Student: What surface does this binder cover on its target, an Snf7 family protein from Nitrososphaerota?

Tutor: A largely helical one, with hydrophobic side chains bordered by charged ones. The structures and binding effects here are all model predictions, so experiments might disagree.

Student: Here is the target: MRFAFWKRRKQERKLSMSDVLERLSLIRARLSRRVKEIEVKHRELFEQVVKAHLEKDEEKAAMYAEELAELRKMHRRVAHASLLLEGVIHRIEAVKDLSSASKIIIPLKDVLAAASQEVRGAAPAASDSLVELMDMIEDLSVNVGDVPEAVGMSPQLSEEARKILDEASAIAAQRGRREKP

And the starting design, a 67-residue minibinder: MSIRELIEEIERQAERAAETGSSEDLERLVRLIRELMESSRGESGDQRILIRILALFFLLFAVLANQ

This is the structural model for those sequences.
Amino acid sequence: MRFAFWKRRKQERKLSMSDVLERLSLIRARLSRRVKEIEVKHRELFEQVVKAHLEKDEEKAAMYAEELAELRKMHRRVAHASLLLEGVIHRIEAVKDLSSASKIIIPLKDVLAAASQEVRGAAPAASDSLVELMDMIEDLSVNVGDVPEAVGMSPQLSEEARKILDEASAIAAQRGRREKP
Amino acid sequence: MSIRELIEEIERQAERAAETGSSEDLERLVRLIRELMESSRGESGDQRILIRILALFFLLFAVLANQ
Repeated sequence: MRFAFWKRRKQERKLSMSDVLERLSLIRARLSRRVKEIEVKHRELFEQVVKAHLEKDEEKAAMYAEELAELRKMHRRVAHASLLLEGVIHRIEAVKDLSSASKIIIPLKDVLAAASQEVRGAAPAASDSLVELMDMIEDLSVNVGDVPEAVGMSPQLSEEARKILDEASAIAAQRGRREKP
Repeated sequence: MSIRELIEEIERQAERAAETGSSEDLERLVRLIRELMESSRGESGDQRILIRILALFFLLFAVLANQ
């Protein structure tokens, strides 16, 4: 039927770069909020450790100290994920031609493998899910004929991952001075 | 379900998984992402790249925010 042609299927509008960046910015904001929540809880738990020591309740102090240690591990993971996301967003914003963006996505496999290792102890199913998503990345070989670098070019893959990590590390150095009063 | 509708549902499910921390919610998120990948096979390479970036970061958010 040609009548569907008249409506132009406006509800099936394609994603734009602007749409993607907006959604990534929302995810970044949620991760940033989570980091702040962890910092608040850290402050509260530290006060409870001090209070338990003043009360000479060694068992309570050890309990809160163990919670604090777990919270510090969580803070490092969430802060690292936030920095990785910021590094990727920054690289996407610099890319004017979307066909070149595949050079950014392929190194993300190494970063995501590292992230899956970080969460394996706490969430093994989530680690497995990250591995599944990495396998889906290889679908790009159909649309980017120059992706043969991924097959035999692990040094270039490492280089792109290092660039992302270097950018994230520079941001962390700035933020570490601000966020560690 | 259209690609846009799948992305919106994935975003909602990622928020739920981050809040609950349940393996059931995370598994549903992965199923929705797989459906999105399958629905996007007919899209241009640029569209598939954008869709994969979103899916990766929604899953990363759901996993790490609940730690």

The first mutant changes the binder's leucine 54 to tyrosine and leucine 59 to phenylalanine. Leu54 rests on the target's Val20 and Arg23, and Leu59 on its Ser129, Leu130 and Leu133. Beneficial, detrimental or neutral?

Tutor: Detrimental, by prediction, with no reliable placement on the target. Both positions lie in the binder's third helix, its main contact surface, where these rings may be too bulky. The start remains the running best.

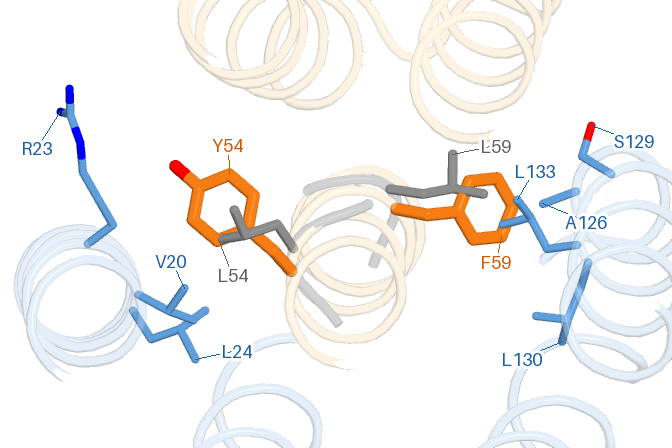
Leucine 54 to tyrosine and leucine 59 to phenylalanine near the target's Val20, Arg23, Leu130 and Leu133, with old side chains gray, new ones orange and target residues blue. Each close-up shows one of several predicted models, with close polar atoms joined by dashes; a bond that most other predictions lack is treated as absent in the text.

Student: Next come phenylalanine 57 to lysine and valine 63 to alanine. Phe57 touches the target's Leu24, Leu85 and Val88, and Val63 its Val119 and Ala126. Which binds more tightly, mutant or running best?

Tutor: The running best, as modelled. The mutant finds no convincing pose. Putting a charge among hydrophobic residues and trimming a nonpolar contact could each contribute.

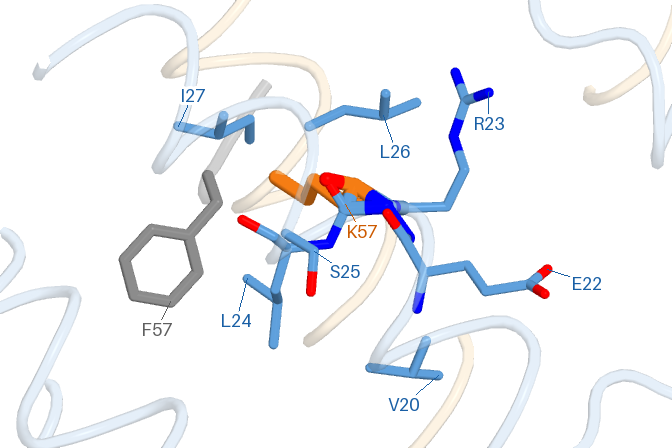
Phenylalanine 57 to lysine, with the target's Arg23, Leu24 and Ile27.

Student: How do you rate methionine 37 to leucine with valine 63 to phenylalanine? Met37, in the second helix, meets the target's Met136, and Val63 its Val119 and Ala126.

Tutor: The pair is predicted to help, and becomes the running best. The binder shifts, with Leu37 against the target's Leu133, Met136 and Ile137, and Phe63 against its Val119 and Leu130. Fuller hydrophobic packing is a likely reason, though neither swap can claim sole credit.

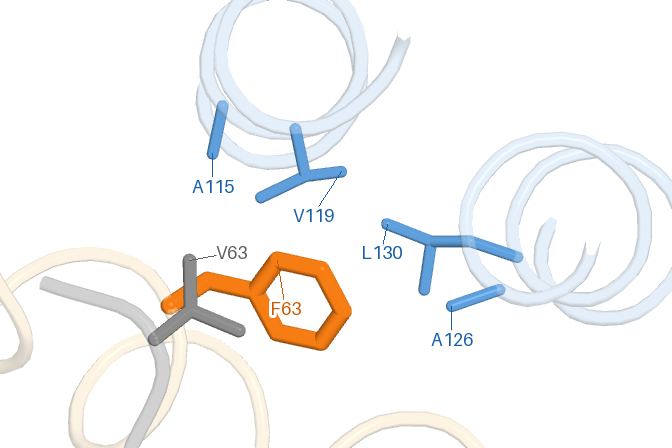
Valine 63 to phenylalanine, with the target's Ala115, Val119, Ala126 and Leu130.

Student: In the first helix, Glu15 forms a salt bridge with the target's Arg30. Is binding better with glutamate 15 to glutamine?

Tutor: No, it is predicted to be about the same, so the running best stands. Uncharged glutamine only grazes Arg30, which suggests that this bridge contributes little.

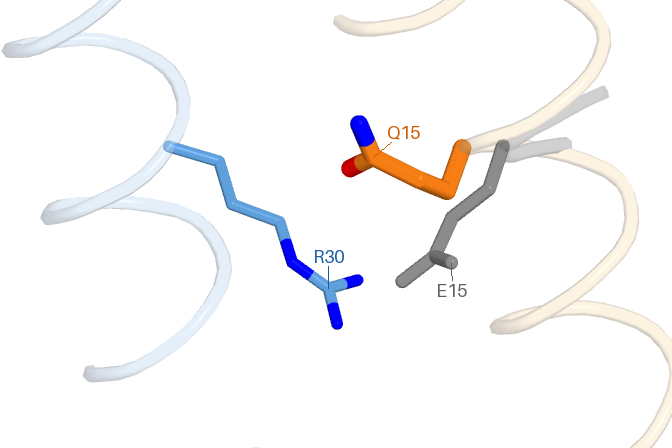
Glutamate 15 to glutamine, beside the target's Arg30.

Student: Characterise leucine 54 to threonine with phenylalanine 61 to isoleucine. Leu54 lies on the target's Val20 and Arg23, and Phe61 on its Ile27 and Arg30.

Tutor: Predicted binding is impaired, so Leu54 and Phe61 stay. Thr54 hardly reaches Val20, and Ile61 meets the target's Leu85 instead of its former partners. The smaller side chains probably cover this patch less well.

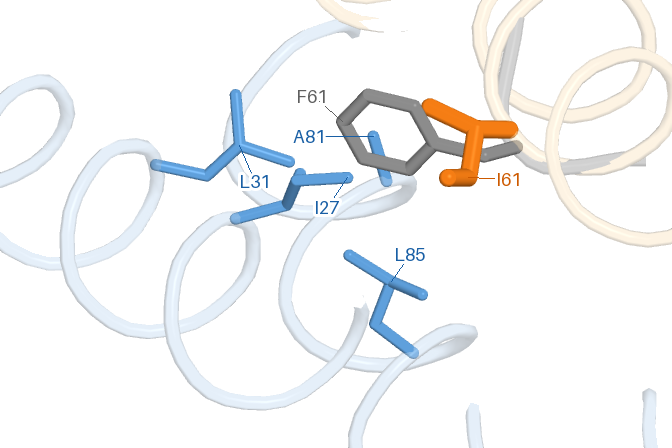
Phenylalanine 61 to isoleucine, with the old binder overlaid on the new pose, near the target's Ile27, Leu31 and Leu85.

Student: Now arginine 4 to aspartate and leucine 59 to tyrosine. Arg4 bridges to the target's Asp19 and hydrogen-bonds to its backbone at Arg13 and Lys14, though near positive Arg13 and Arg23. Leu59 touches its Leu112, Leu130 and Leu133. Which label fits?

Tutor: Strongly detrimental in the prediction, and neither is kept. Asp4 loses the bridge and the backbone bonds. Tyr59 hydrogen-bonds to the target's backbone at Ala126 and Leu130, but the binder's second helix loses contacts nearby, perhaps crowded by the ring.

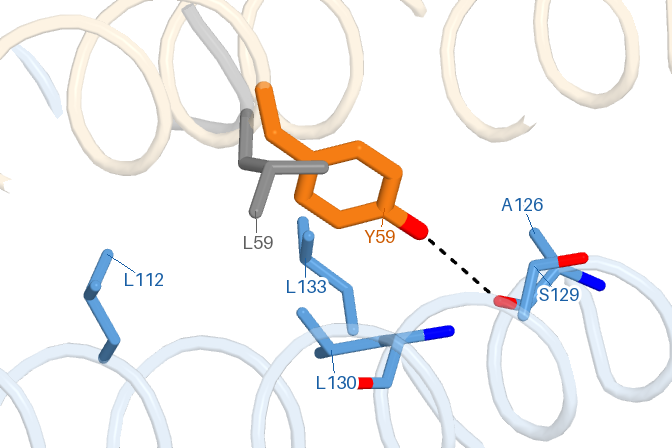
Leucine 59 to tyrosine, with the target's Leu112, Ala126, Leu130 and Leu133.

Student: Compare leucine 50 to glutamate plus glutamine 67 to glutamate with the running best. Leu50 sits among the target's Leu15, Met17, Val20 and Leu98, while the terminal Gln67 brushes its Arg34.

Tutor: The running best is expected to bind far more tightly, and the mutant has no dependable pose. Burying a carboxylate at position 50 is the likelier cause, since it would give up water for nonpolar neighbours.

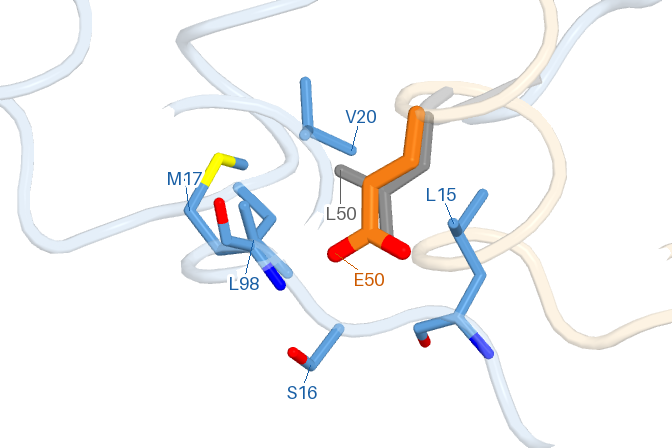
Leucine 50 to glutamate, with the target's Leu15, Met17, Val20 and Leu98.

Student: Do arginine 52 to lysine and leucine 56 to phenylalanine help or hurt? Arg52 contacts the target's Ile105, Ile137, Leu140 and Ser141, with bonds to its backbone. Leu56 touches its Ile105, Leu108 and Ile137.

Tutor: They help, the prediction says, and both join the running best. Lys52 still lies against Ile137 and Leu140, while Phe56 keeps leucine's partners and adds the target's Lys109 and Leu112. The ring plausibly fills spare room, although lysine may share the credit.

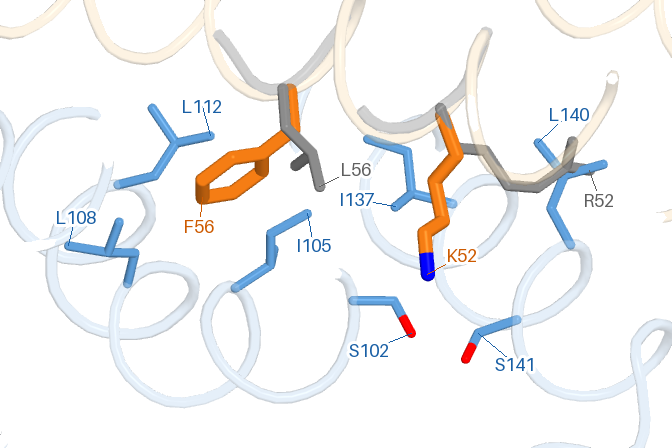
Arginine 52 to lysine and leucine 56 to phenylalanine, with the target's Ile105, Leu108, Leu112, Ile137 and Leu140.

Student: Does binding improve with arginine 41 to isoleucine and phenylalanine 57 to arginine? Arg41 skims the target's Met136, and Phe57 now nestles among its Leu24, Leu85, Val88, Ile105 and Leu108.

Tutor: No, it is predicted to be much worse, so both are dropped. Ile41 makes no lasting contact. Arg57 lies along the target's Arg23, Leu24 and Ile27, bonding to the Arg23 backbone. Its charge probably keeps it out of the hydrophobic pocket.

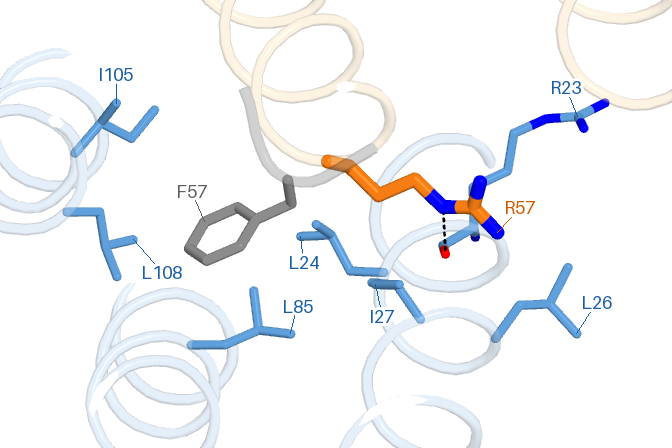
Phenylalanine 57 to arginine, with the target's Arg23, Leu24, Ile27, Leu85 and Leu108.

Student: What is the outcome of leucine 59 to isoleucine with glutamine 67 to leucine? Leu59 touches the target's Leu130 and Leu133, and Gln67 its Glu118.

Tutor: Weaker computed binding, leaving the running best unchanged. Ile59 trades Leu130 for the target's Met134 and Ile137, and Leu67 meets its Met74 and Arg77. Every replacement of Leu59 comes in a poorer mutant, so leucine's shape may matter, but each has a companion swap.

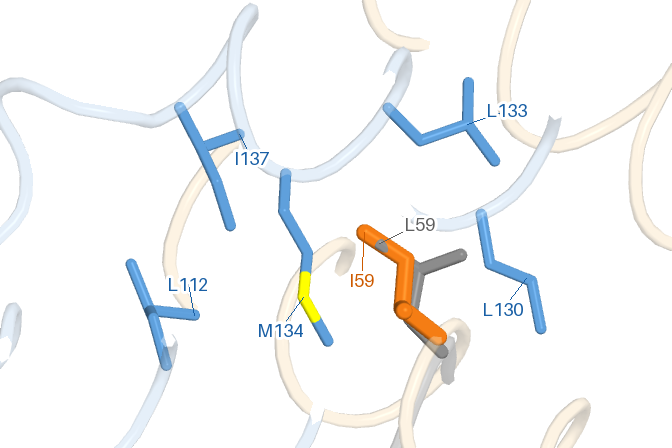
Leucine 59 to isoleucine, with the target's Leu130, Leu133, Met134 and Ile137.

Student: How would you label glutamate 38 to tyrosine with phenylalanine 57 to tyrosine? Glu38 just reaches the target's Met136, and Phe57 occupies the pocket around its Leu85 and Leu108.

Tutor: Highly detrimental, as modelled, and neither is retained. Tyr38 remains peripheral, while Tyr57 touches only the target's Leu24 and Ile27. Together with lysine and arginine, this suggests a pocket that rejects polar groups, even one hydroxyl.

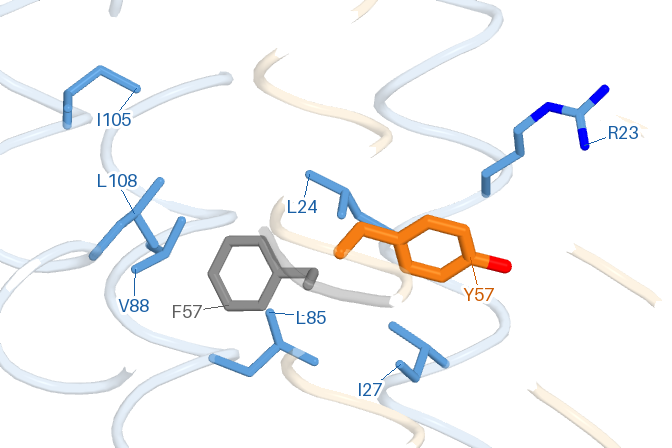
Phenylalanine 57 to tyrosine, with the target's Leu24, Ile27, Leu85, Val88 and Leu108.

Student: Glu15 now forms salt bridges with the target's Arg30 and Arg33. Which binds more tightly, the glutamate 15 to aspartate mutant or the running best?

Tutor: The mutant, by a large predicted margin, so it takes over. Asp15 keeps only the Arg30 bridge. The binder's Ile3 gains the target's Leu15, and its Leu26 gains Ala126. A shorter side chain may let the helices settle better, but the contacts don't explain so large a gain.

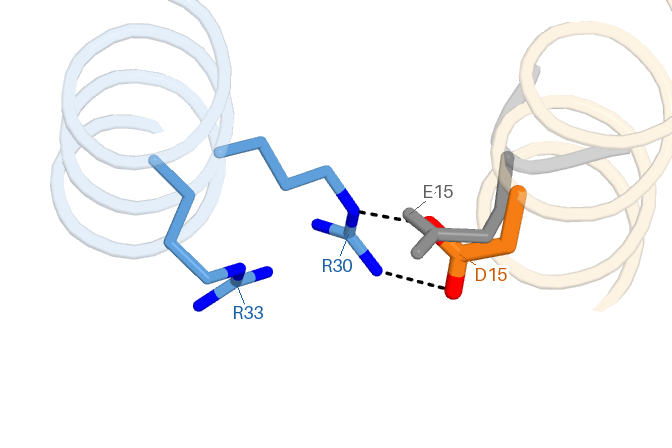
Glutamate 15 to aspartate, with the target's Arg30 and Arg33.

Student: Rate phenylalanine 56 to aspartate with phenylalanine 63 to alanine. Phe56 is surrounded by target residues including Ile105, Leu108, Leu112 and Ile137, and Phe63 by Leu112, Ala115, Val119 and Leu130, among others.

Tutor: They hurt predicted binding badly, so both rings stay. Asp56 makes only glancing contacts, and Ala63 retains just Ala115. The pair probably leaves two hydrophobic hollows underfilled, one with a charge beside it.

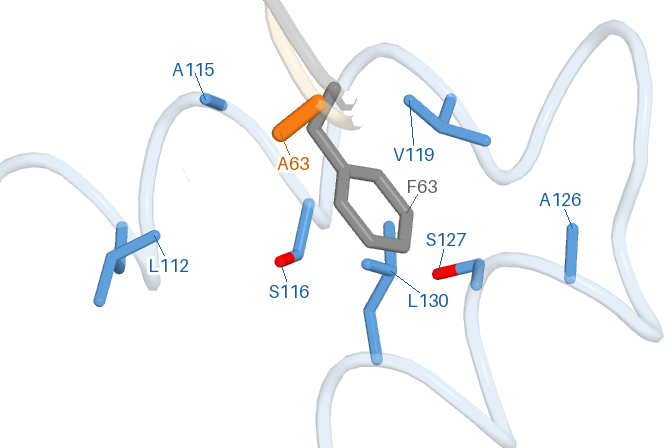
Phenylalanine 63 to alanine, with the target's Leu112, Ala115, Val119 and Leu130.

Student: From those same two sites, is binding better with phenylalanine 56 to aspartate and phenylalanine 63 to tyrosine?

Tutor: No, the prediction is again far worse than for the running best, which stands. The binder moves, leaving Asp56 on the target's Leu112 and Tyr63 on its Val119 and Ala122. The shared aspartate could account for both results, so tyrosine's own effect is unclear.

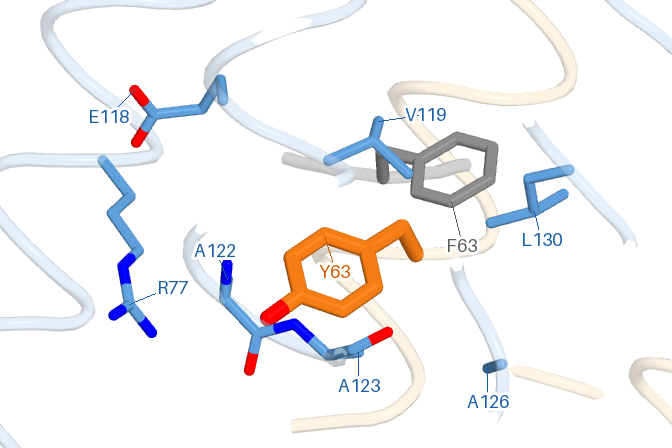
Phenylalanine 63 to tyrosine, with the target's Val119, Ala122, Ala126 and Leu130.

Student: Characterise glutamate 11 to serine with leucine 37 to glutamate. Glu11 pairs with the target's Arg23, and Leu37 covers its Leu133, Met136 and Ile137.

Tutor: Computed binding is severely impaired, and both are discarded. In a shifted pose, Ser11 hydrogen-bonds to the target's Arg30, and Glu37 sits near its Glu132. A lost salt bridge, lost packing and like-charge repulsion may all contribute.

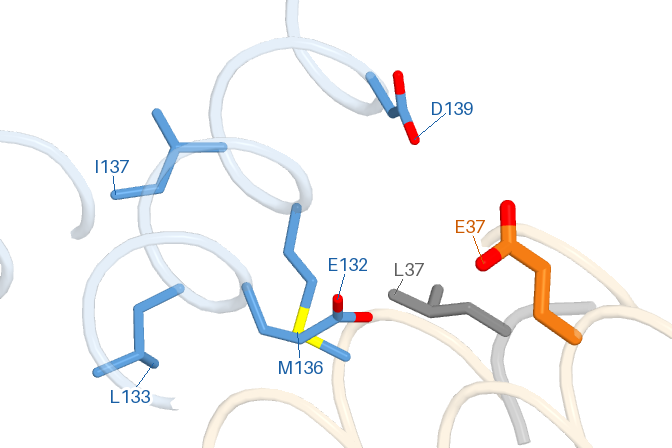
Leucine 37 to glutamate, with the target's Glu132, Leu133, Met136 and Ile137.

Student: Asn66, at the end of the third helix, has slight contact with the target's Val119. Choose a label for asparagine 66 to proline.

Tutor: Detrimental, according to the prediction, so asparagine stays. Pro66 has no consistent target contact. That small loss explains little, but proline lacks a backbone amide hydrogen and may distort the helix end.

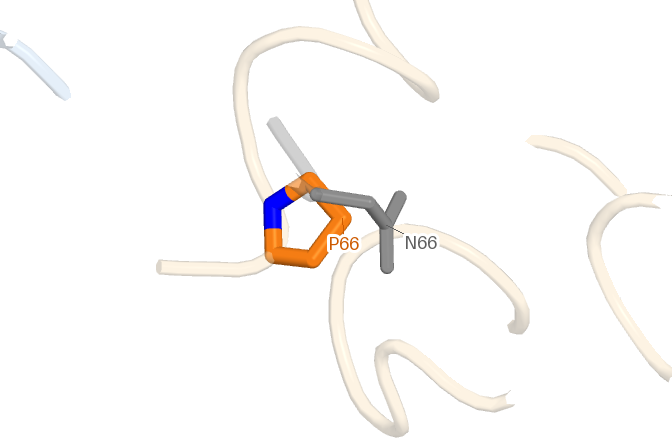
Asparagine 66 to proline, with no target residue near enough to draw.

Student: Compare arginine 4 to lysine plus phenylalanine 58 to histidine with the running best. Arg4 bridges to the target's Asp19 and bonds to its backbone at Gln11 and Lys14. Phe58 leans on its Ile27.

Tutor: The running best is predicted to bind much more tightly. Lys4 keeps the bridge but loses the backbone bonds, which arginine's broad guanidinium group may be better at making. His58 still touches Ile27, though its polarity could also cost something.

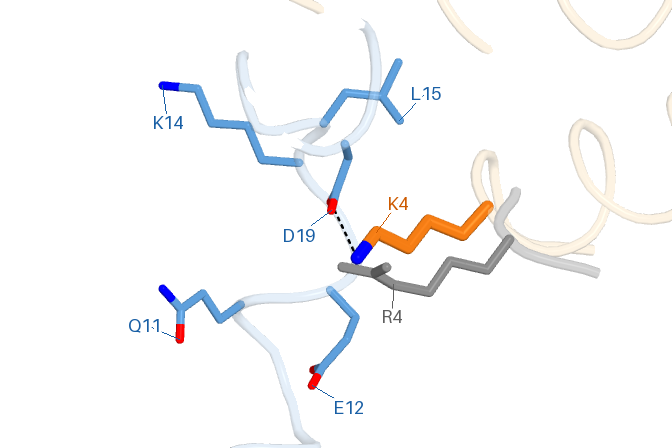
Arginine 4 to lysine, with the target's Gln11, Glu12, Lys14 and Asp19.

Student: Which design is best overall?

Tutor: The one carrying Asp15, Leu37, Lys52, Phe56 and Phe63, with a confidently modelled interface and far better predicted binding than the start: MSIRELIEEIERQADRAAETGSSEDLERLVRLIRELLESSRGESGDQRILIKILAFFFLLFAFLANQ

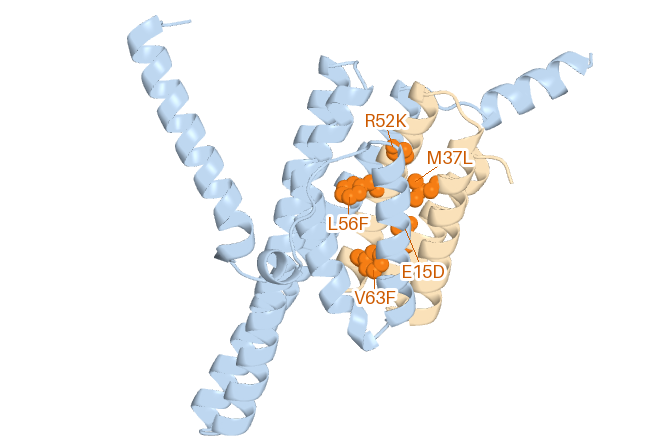
The final complex, with the target pale blue, the binder pale orange and side chains that differ from the start as orange spheres.

Student: So what does this target want from a binder?

Tutor: The predictions favor a hydrophobic third helix, with phenylalanines at binder positions 56, 57 and 63 filling nonpolar pockets. They favor keeping Leu50, Leu54, Leu59, Phe58 and Phe61 alongside, with Leu37 supporting from the second helix. At the charged rim, they favor binder Arg4 by the target's Asp19, Glu11 by its Arg23 and the short Asp15 by its Arg30. Most of this evidence comes from paired swaps, and only position 15 yields a gain in isolation. The predictions argue against charges at 37, 50, 56 or 57, a hydroxyl at 57, rings at 59 and proline at 66.